Mutations in a minibinder against Streptomyces immunity protein 8

Target, immunity protein 8 of a polymorphic toxin system (possibly one domain of it): MRYLAEPFILRALKRGRSVEQFLGPAGTPERPGVRWVEIRPAQGSYEVYLHAALDCEPLTGDLDSLPPLFDDEEEDFGLLLATTSEPLAAMRAAESQTGASLKRWVNQSMAGDEYHDYVLAGRPGTTPDDQPWPTPQSSAARSATS

Starting minibinder, 63 residues: MEEYYREFYKKYFERYYKIMKENGIINEEIDRIYEELFSGNLSLEEYQEYFKKVKKYLRAFRR

The predicted pose of the binder on its target:
């Protein structure tokens, strides 16, 4: 099973490994994209990033190789949502600000596997658990007008 | 079309090169990557791989 239980998430973060979650479709019909959230350990702290990337054929499915969805230099490397001293606080911030599910965290780099599955499934309107894709709180308002 | 997406990536490559040059962090590997990009012989997949490498390098600089 790809998804991590909370003790394993906390262990990965404390060992310096990122955890990620694919959040599904983003953008507009004219500029379709995808989003994922990352919790990144950084020298005694934990940084929460919201990523958005262009989701257009024929670009390949390695999330880190896709260009940014939004033309805003401050978001080229992901939108920093929070910096915390404790890994659990970072998880709570990610969940609260992006709608990330406690049930769908994966190890570093595995959000790309979920993106691949999403593409192969025909870009479904719901998560694998038949829930609505989350709508991150801040991202649509921040870049839709540019 | 591959040309359309190549032009799309070039905008970001130019932005990142400018940032790296202004901060004095261009190294020999970055120079080689940009020389290959200018050659015009790279596939879209190679553009994507170099995009990932350059972003990773610049992200490490920005902390």
């Amino acid at each position: 099973m790809r998804y991590l239980a909370e003790p394993f998430i906390l262990r990965a973060l404390k060992r310096g490994r990122s955890v990620e979650q694919f959040l599904g479709p983003a953008g507009t019909p004219e500029r379709p994209g995808v989003r994922w959230v990352e919790i990144r350990p950084a020298q005694g702290s934990y940084e929460v990033y919201l990523h958005a990337a262009l989701d257009c054929e024929p670009l390949t499915g390695d999330l880190d190789s896709l260009p940014p969805l939004f033309d805003d230099e401050e978001e080229d490397f992901g939108l920093l949502l929070a910096t915390t001293s404790e890994p659990l606080a970072a998880m709570r911030a990610a969940e609260s600000q992006t709608g990330a599910s406690l049930k769908r965290w994966v190890n570093q780099s595995m959000a790309g596997d979920e993106y691949h599955d999403y593409v192969l499934a025909g870009r479904p309107g719901t998560t694998p658990d038949d829930q609505p894709w989350p709508t991150p709180q801040s991202s649509a308002a921040r870049s839709a007008t540019s | 079309m591959e040309e359309y997406y190549r032009e799309f990536y070039k905008k970001y490559f130019e932005r990142y090169y400018k940032i790296m040059k202004e901060n004095g962090i261009i190294n020999e590997e970055i120079d080689r990557i940009y020389e290959e990009l200018f050659s015009g012989n790279l596939s879209l997949e190679e553009y994507q791989e170099y995009f990932k490498k350059v972003k990773k390098y610049l992200r490490a600089f920005r902390r």

The binder lay with its first and third helices against a site made mostly of target loops. That site had a hydrophobic stretch formed by Leu54, Cys56, Pro58 and Leu59, a central segment from Ser65 to Pro68, and an aromatic ring at Phe77. It was also rich in acids, including Glu38, Asp62, Asp64, Asp71, Glu73 and Asp76. All structures and outcomes described here are model predictions, plausible but never checked by experiment. Each mutant was made from, and compared with, the current lead, which at first was the starting design.

The mutation p.Lys52Phe was predicted to be tolerated, with no real gain, and was not kept. In helix 3, binder Lys52 had formed a salt bridge with target Asp62 and rested against Asp64 and Ser65. Phenylalanine touched all three but could not pair charges. Binder Tyr12 meanwhile gained hydrogen bonds to the target backbone at Pro68 and Phe70, which may have offset the loss.

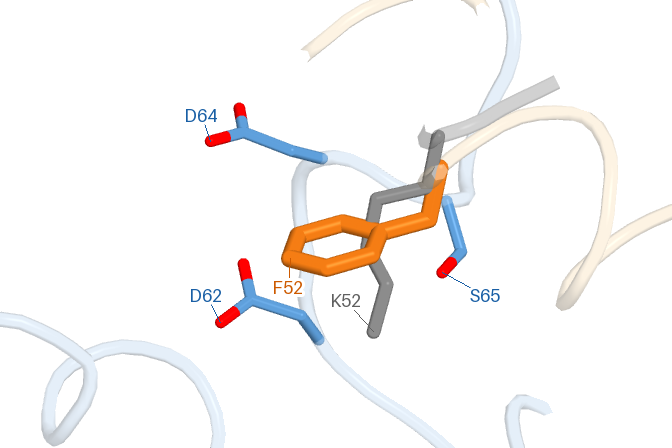
Binder p.Lys52Phe beside target Asp62, Asp64 and Ser65, with the old side chain in gray, the new one in orange and target residues in blue. The close-ups each come from a single predicted structure, whose polar contacts are dashed; only those that persist from model to model count as bonds in the text.

With p.Tyr5Lys/p.Leu44Ile, computed binding went down sharply. Binder Tyr5, in helix 1, had lain along the target from Cys56 to Leu59, whereas lysine reached only Cys56. Binder Leu44, in helix 3, had covered target Pro58 and Leu59, and isoleucine made no lasting contact. Both helices thus lost packing on the same hydrophobic loop, a likely cause that cannot be divided between the two mutations.

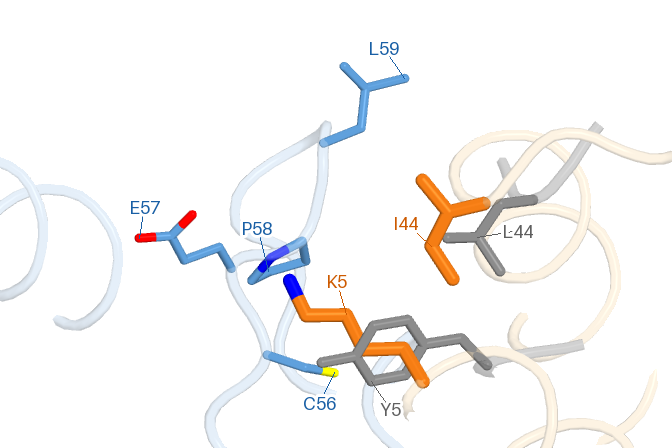
Binder p.Tyr5Lys/p.Leu44Ile with target Cys56, Glu57, Pro58 and Leu59.

The mutant p.Tyr5Phe/p.Leu58Val was inferior by the score. Without its hydroxyl, the ring at binder position 5 met target Leu54 and Cys56 and left Glu57, Pro58 and Leu59. Valine at binder position 58 still touched target Phe77, although binder Lys55 lost its hydrogen bond to the backbone of target Asp76. An aromatic ring alone did not reproduce the tyrosine's contacts, but either mutation could have caused the decline.

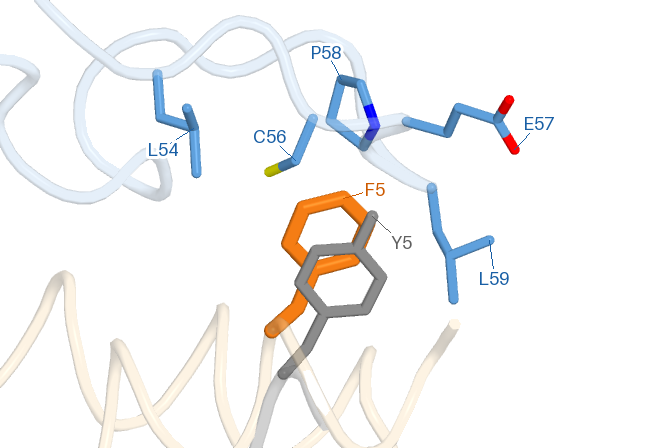
Binder p.Tyr5Phe with target Leu54 and the stretch from Cys56 to Leu59.

The pair p.Lys11Gln/p.Tyr16Trp was predicted to be advantageous, and this mutant became the current lead. Both positions lie in helix 1. Glutamine gave up the lysine's salt bridge to target Asp71 and only grazed that residue. Tryptophan, like the tyrosine before it, lay against target Asp76 and hydrogen-bonded to it. Binder Tyr12 now touched that aspartate too, and binder Lys55 moved its hydrogen bond from the backbone of target Asp76 to that of Asp64. An indole offers a broader surface while retaining a hydrogen-bond donor, which might suit this spot, but neither mutation was tested alone.

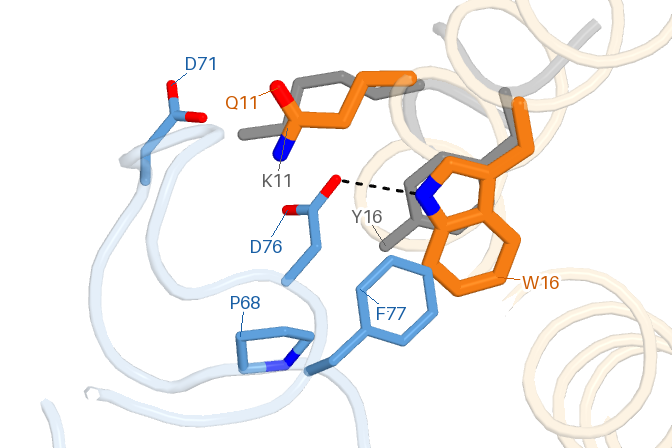
Binder p.Lys11Gln/p.Tyr16Trp with target Pro68, Asp71, Asp76 and Phe77.

Combining p.Tyr5His/p.Phe51Met was predicted to be severely damaging. Histidine kept contact with target Cys56 but lost Pro58 and Leu59. Binder Phe51, in helix 3, had spanned target Ser65, Leu66 and Pro67, and methionine missed Leu66. New hydrogen bonds from binder Tyr12 and Lys55 to the target backbone apparently could not make up for thinner packing in two places.

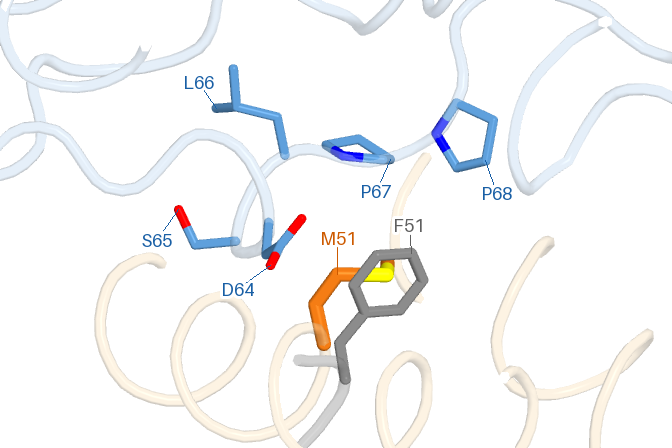
Binder p.Phe51Met with the target segment from Asp64 to Pro68.

For p.Glu45Leu/p.Arg59Lys, computed binding went far down. Binder position 45, in helix 3, only brushed target Thr60 with either side chain. Lysine at binder position 59 preserved the salt bridge to target Glu38 and the contact with Phe77, but no longer lay against Arg40 while remaining near its positive charge. Arginine's flat guanidinium group may fit that neighbourhood better. Binder Tyr9 and Leu44 also came away from target Leu59, so the cause need not have been local.

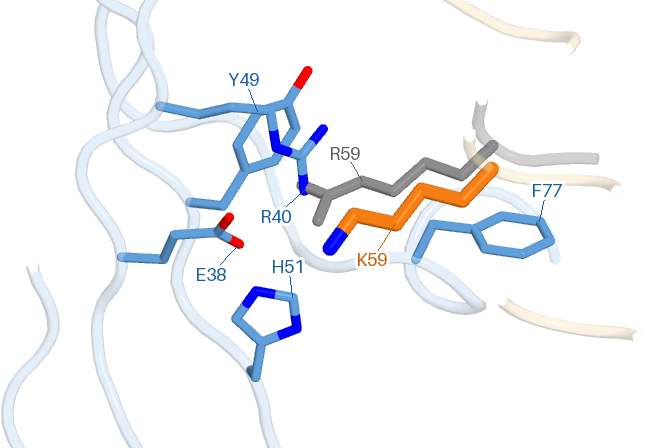
Binder p.Arg59Lys with target Glu38, Arg40, Tyr49, His51 and Phe77.

On its own, p.Tyr5His was predicted to be harmful. The smaller, more polar ring again touched target Cys56 without reaching Pro58 or Leu59. Binder Tyr9 lost target Leu59 as well, and binder Gln48 and Lys55 lost hydrogen bonds to the target backbone at Thr60 and Asp64. This suggests that the tyrosine helped to seat its neighbours as well as covering the loop itself.

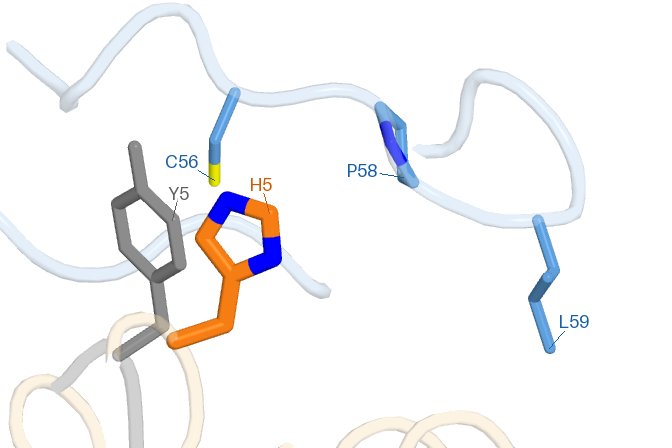
Binder p.Tyr5His with target Cys56, Pro58 and Leu59.

The mutant p.Tyr4Leu/p.Tyr5His was greatly inferior to the current lead by the score. The contacts lost were the same as with histidine alone, and binder position 4 had no stable contact with the target before or after. The larger drop hints at a further cost from the leucine, which the interface contacts did not explain.

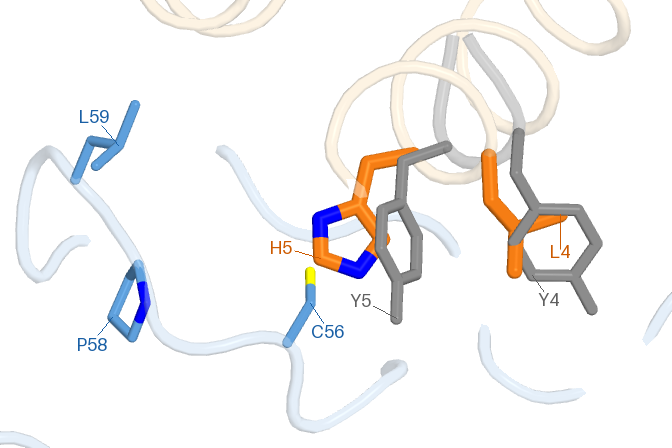
Binder p.Tyr4Leu/p.Tyr5His with target Cys56, Pro58 and Leu59.

With p.Phe13Met/p.Phe51Met, computed binding went down steeply. Binder position 13, in helix 1, did not engage the target in either form. Methionine at binder position 51 retained only target Pro67, losing Ser65 and Leu66. A flexible chain probably covered this segment less well than a flat ring, though an effect of position 13 on the binder's own fold cannot be excluded.

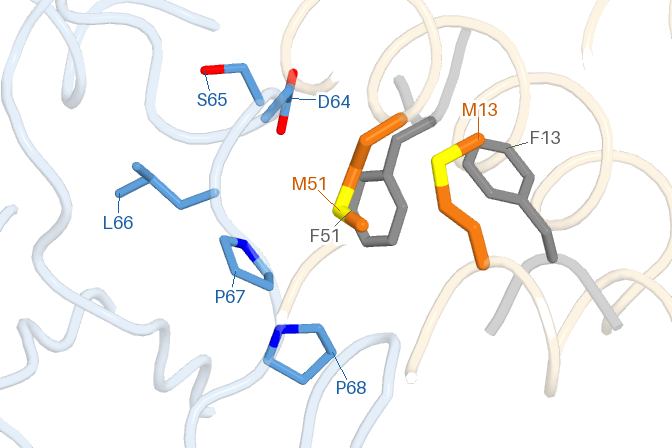
Binder p.Phe13Met/p.Phe51Met with target residues Asp64 through Pro68.

The single mutation p.Arg15Lys was predicted to be damaging. In helix 1, binder Arg15 had formed a salt bridge with target Asp76 and leaned on Glu73. Lysine kept the bridge but lost the glutamate contact, and some packing elsewhere lapsed. Positive charge alone therefore seemed insufficient, perhaps because arginine's wider head can reach across neighbouring acids.

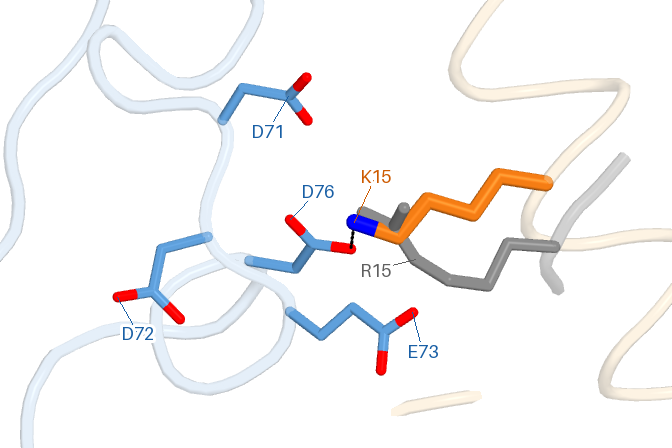
Binder p.Arg15Lys with target Asp71, Asp72, Glu73 and Asp76.

The pair p.Tyr12Glu/p.Trp16Tyr was predicted to be very harmful. The mutant could not be placed reliably on the target, so its contacts are unknown. Binder Tyr12 had rested on target Pro68 and Asp76, and glutamate would remove that ring while bringing negative charge to an acidic loop. Since the starting design had docked with tyrosine at position 16, the glutamate is the likelier cause, although it was not isolated.

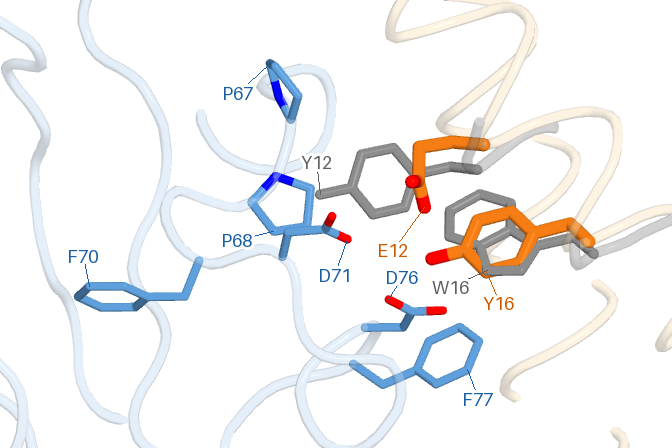
Binder p.Tyr12Glu/p.Trp16Tyr laid onto the earlier design's pose, with target Pro67, Pro68, Phe70, Asp71, Asp76 and Phe77.

The mutant p.Tyr5Gln/p.Phe8Leu left computed binding about level, and the current lead stayed. Glutamine touched target Cys56 and hydrogen-bonded to the backbone of Glu57, but gave up Pro58 and Leu59. Leucine at binder position 8, in helix 1, kept target Pro67 and lost Leu54. Elsewhere, binder Tyr4 gained a hydrogen bond to target Arg31, and binder Lys55 a salt bridge to target Asp64. These polar contacts may have balanced the lost packing, so tyrosine at position 5 was replaceable in at least this combination.

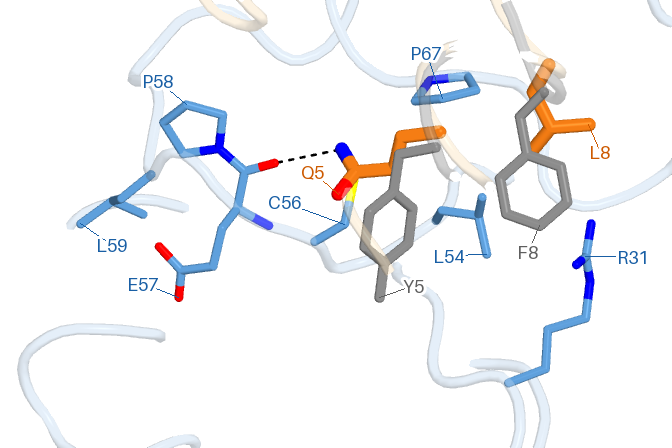
Binder p.Tyr5Gln/p.Phe8Leu with target Arg31, Leu54, Cys56 to Leu59, and Pro67.

Made alone, p.Phe51Met was predicted to be highly damaging. Methionine touched target Ser65 and Pro67 but not Leu66, the contact missing in every mutant that carried it. Binder Tyr5 also lost target Pro58, and binder Tyr9 and Leu44 lost target Leu59. The rigid ring may have set how both helices sat on the site. Its replacement was enough for a large drop, despite new hydrogen bonds from binder Tyr12 to the target backbone.

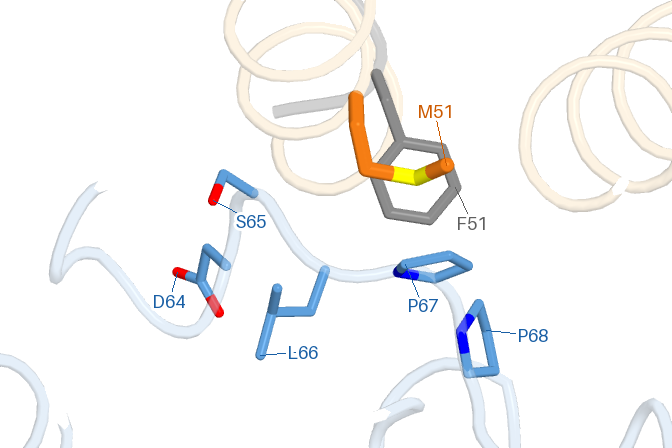
Binder p.Phe51Met with target Asp64, Ser65, Leu66, Pro67 and Pro68.

After p.Glu45Asp/p.Lys55Ala, computed binding went down heavily, and no dependable docked arrangement emerged. Binder Glu45 had made only glancing contact with target Thr60. Binder Lys55, in helix 3, had touched target Asp64 and Phe77 and hydrogen-bonded to the Asp64 backbone. Alanine lacks the length, donor group and charge of lysine, making it the more plausible, though unproven, source of the loss.

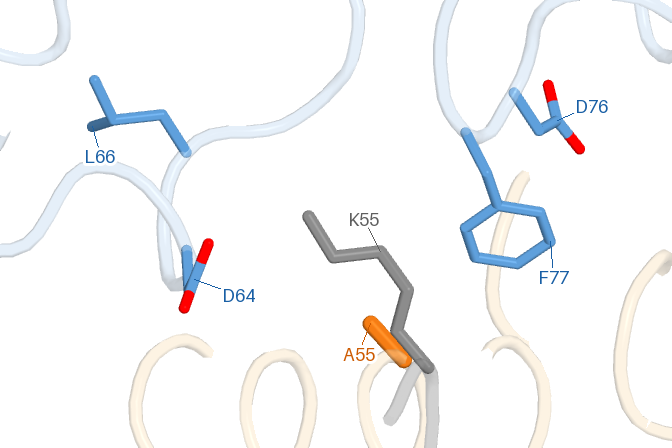
Binder p.Lys55Ala with target Asp64, Leu66, Asp76 and Phe77.

The mutant p.Leu44Val/p.Lys52Arg was much inferior by the score. Arginine reproduced the lysine's contacts, including the salt bridge to target Asp62, whereas the shorter valine no longer reached target Leu59. Binder Gln48 and Lys55 also lost hydrogen bonds to the target backbone. Taken with the earlier isoleucine, this suggests that beta-branched side chains fit binder position 44 poorly, although each came with another mutation.

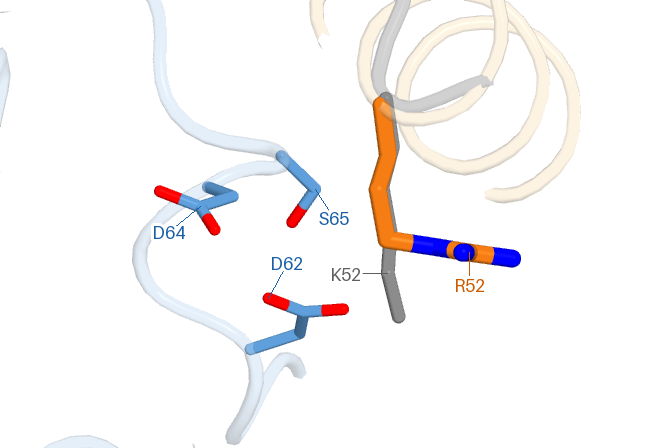
Binder p.Lys52Arg with target Asp62, Asp64 and Ser65.

Together, p.Tyr9Trp/p.Arg15Tyr were predicted to be seriously harmful, leaving the binder's placement uncertain. Binder Tyr9, in helix 1, had touched target Leu59 and Pro67 and hydrogen-bonded to the backbone of Ser65, an arrangement that a bulkier indole might not fit. Tyrosine at binder position 15 could not replace the arginine's salt bridge to target Asp76. Either change, or both, could have been responsible.

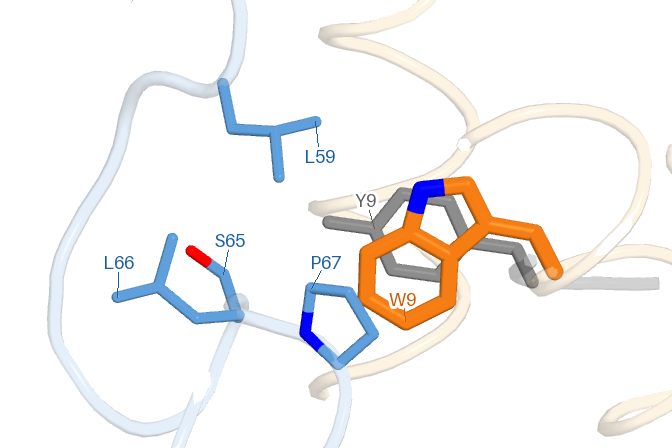
Binder p.Tyr9Trp laid onto the earlier design's pose, with target Leu59, Ser65, Leu66 and Pro67.

The pair p.Met1Ser/p.Gln11Lys was predicted to be helpful and was carried into the current lead. Restoring lysine at binder position 11 restored the salt bridge to target Asp71, while the binder's first residue made no persistent target contact in either form. The bridge is the natural explanation, although the serine may have contributed. The result also suggests that the earlier gain owed more to Trp16 than to Gln11 in the binder.

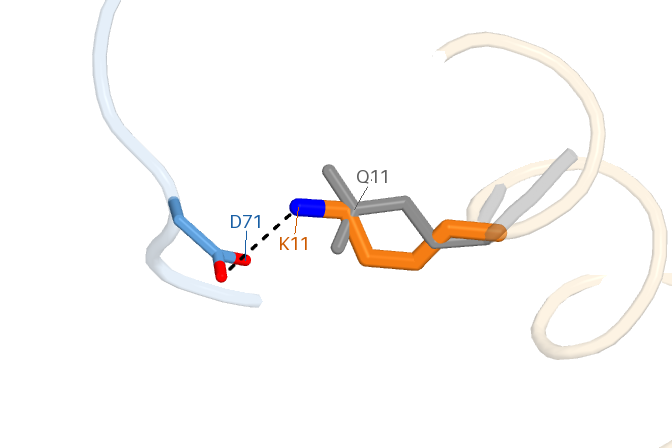
Binder p.Gln11Lys with target Asp71.

With p.Phe8Met, computed binding went up, and this mutant became the current lead. Methionine lay against target Leu54 and Pro67 just as phenylalanine had, and the only addition was packing of binder Lys52 against target Asp62. The contacts thus explain little. A flexible, unbranched chain may have settled more comfortably there while still reaching target Leu54, which leucine had missed.

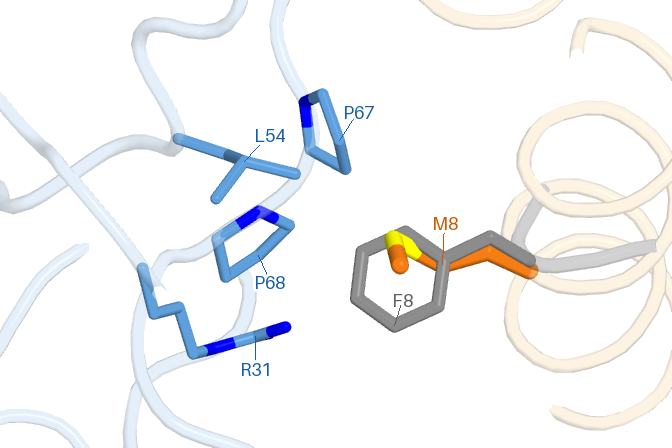
Binder p.Phe8Met with target Arg31, Leu54, Pro67 and Pro68.

That mutant was the best design overall, far superior to the start by the score and with a confidently predicted interface. Its net changes were p.Met1Ser/p.Phe8Met/p.Tyr16Trp.

Final minibinder: SEEYYREMYKKYFERWYKIMKENGIINEEIDRIYEELFSGNLSLEEYQEYFKKVKKYLRAFRR

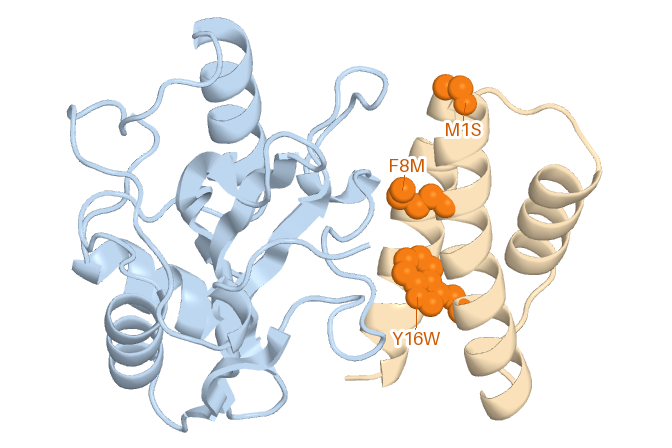
The whole final complex, with the target in pale blue, the binder in pale orange and the side chains that differ from the start as orange spheres.

Against this target, the predictions favored close coverage of the hydrophobic surface from Leu54 to Pro68. Binder Phe51 was the clearest requirement, spanning target Ser65 to Pro67. Around it, binder Tyr5, Tyr9 and Leu44 converged on target Leu59, while binder Met8 bridged target Leu54 and Pro67. Binder Tyr9 and Gln48 added hydrogen bonds to the target backbone, and the aromatic binder residues Tyr12 and Trp16 covered target Asp76, with the tryptophan also donating a hydrogen bond.

The predictions also favored long, positive side chains facing the target's acids: binder Lys11 and Arg15 at target Asp71 and Asp76, binder Lys55 at target Asp64, and binder Arg59 at target Glu38. Binder position 52 was more permissive, accepting phenylalanine. Single mutations argued against methionine at binder position 51, histidine at 5 and lysine at 15. Paired mutations argued, less certainly, against an acid at 12, a truncated side chain at 55, beta-branching at 44 and extra bulk at 9. Keeping charge or hydrophobicity was often not enough to hold computed binding, which seemed to depend on each side chain's reach and shape as well.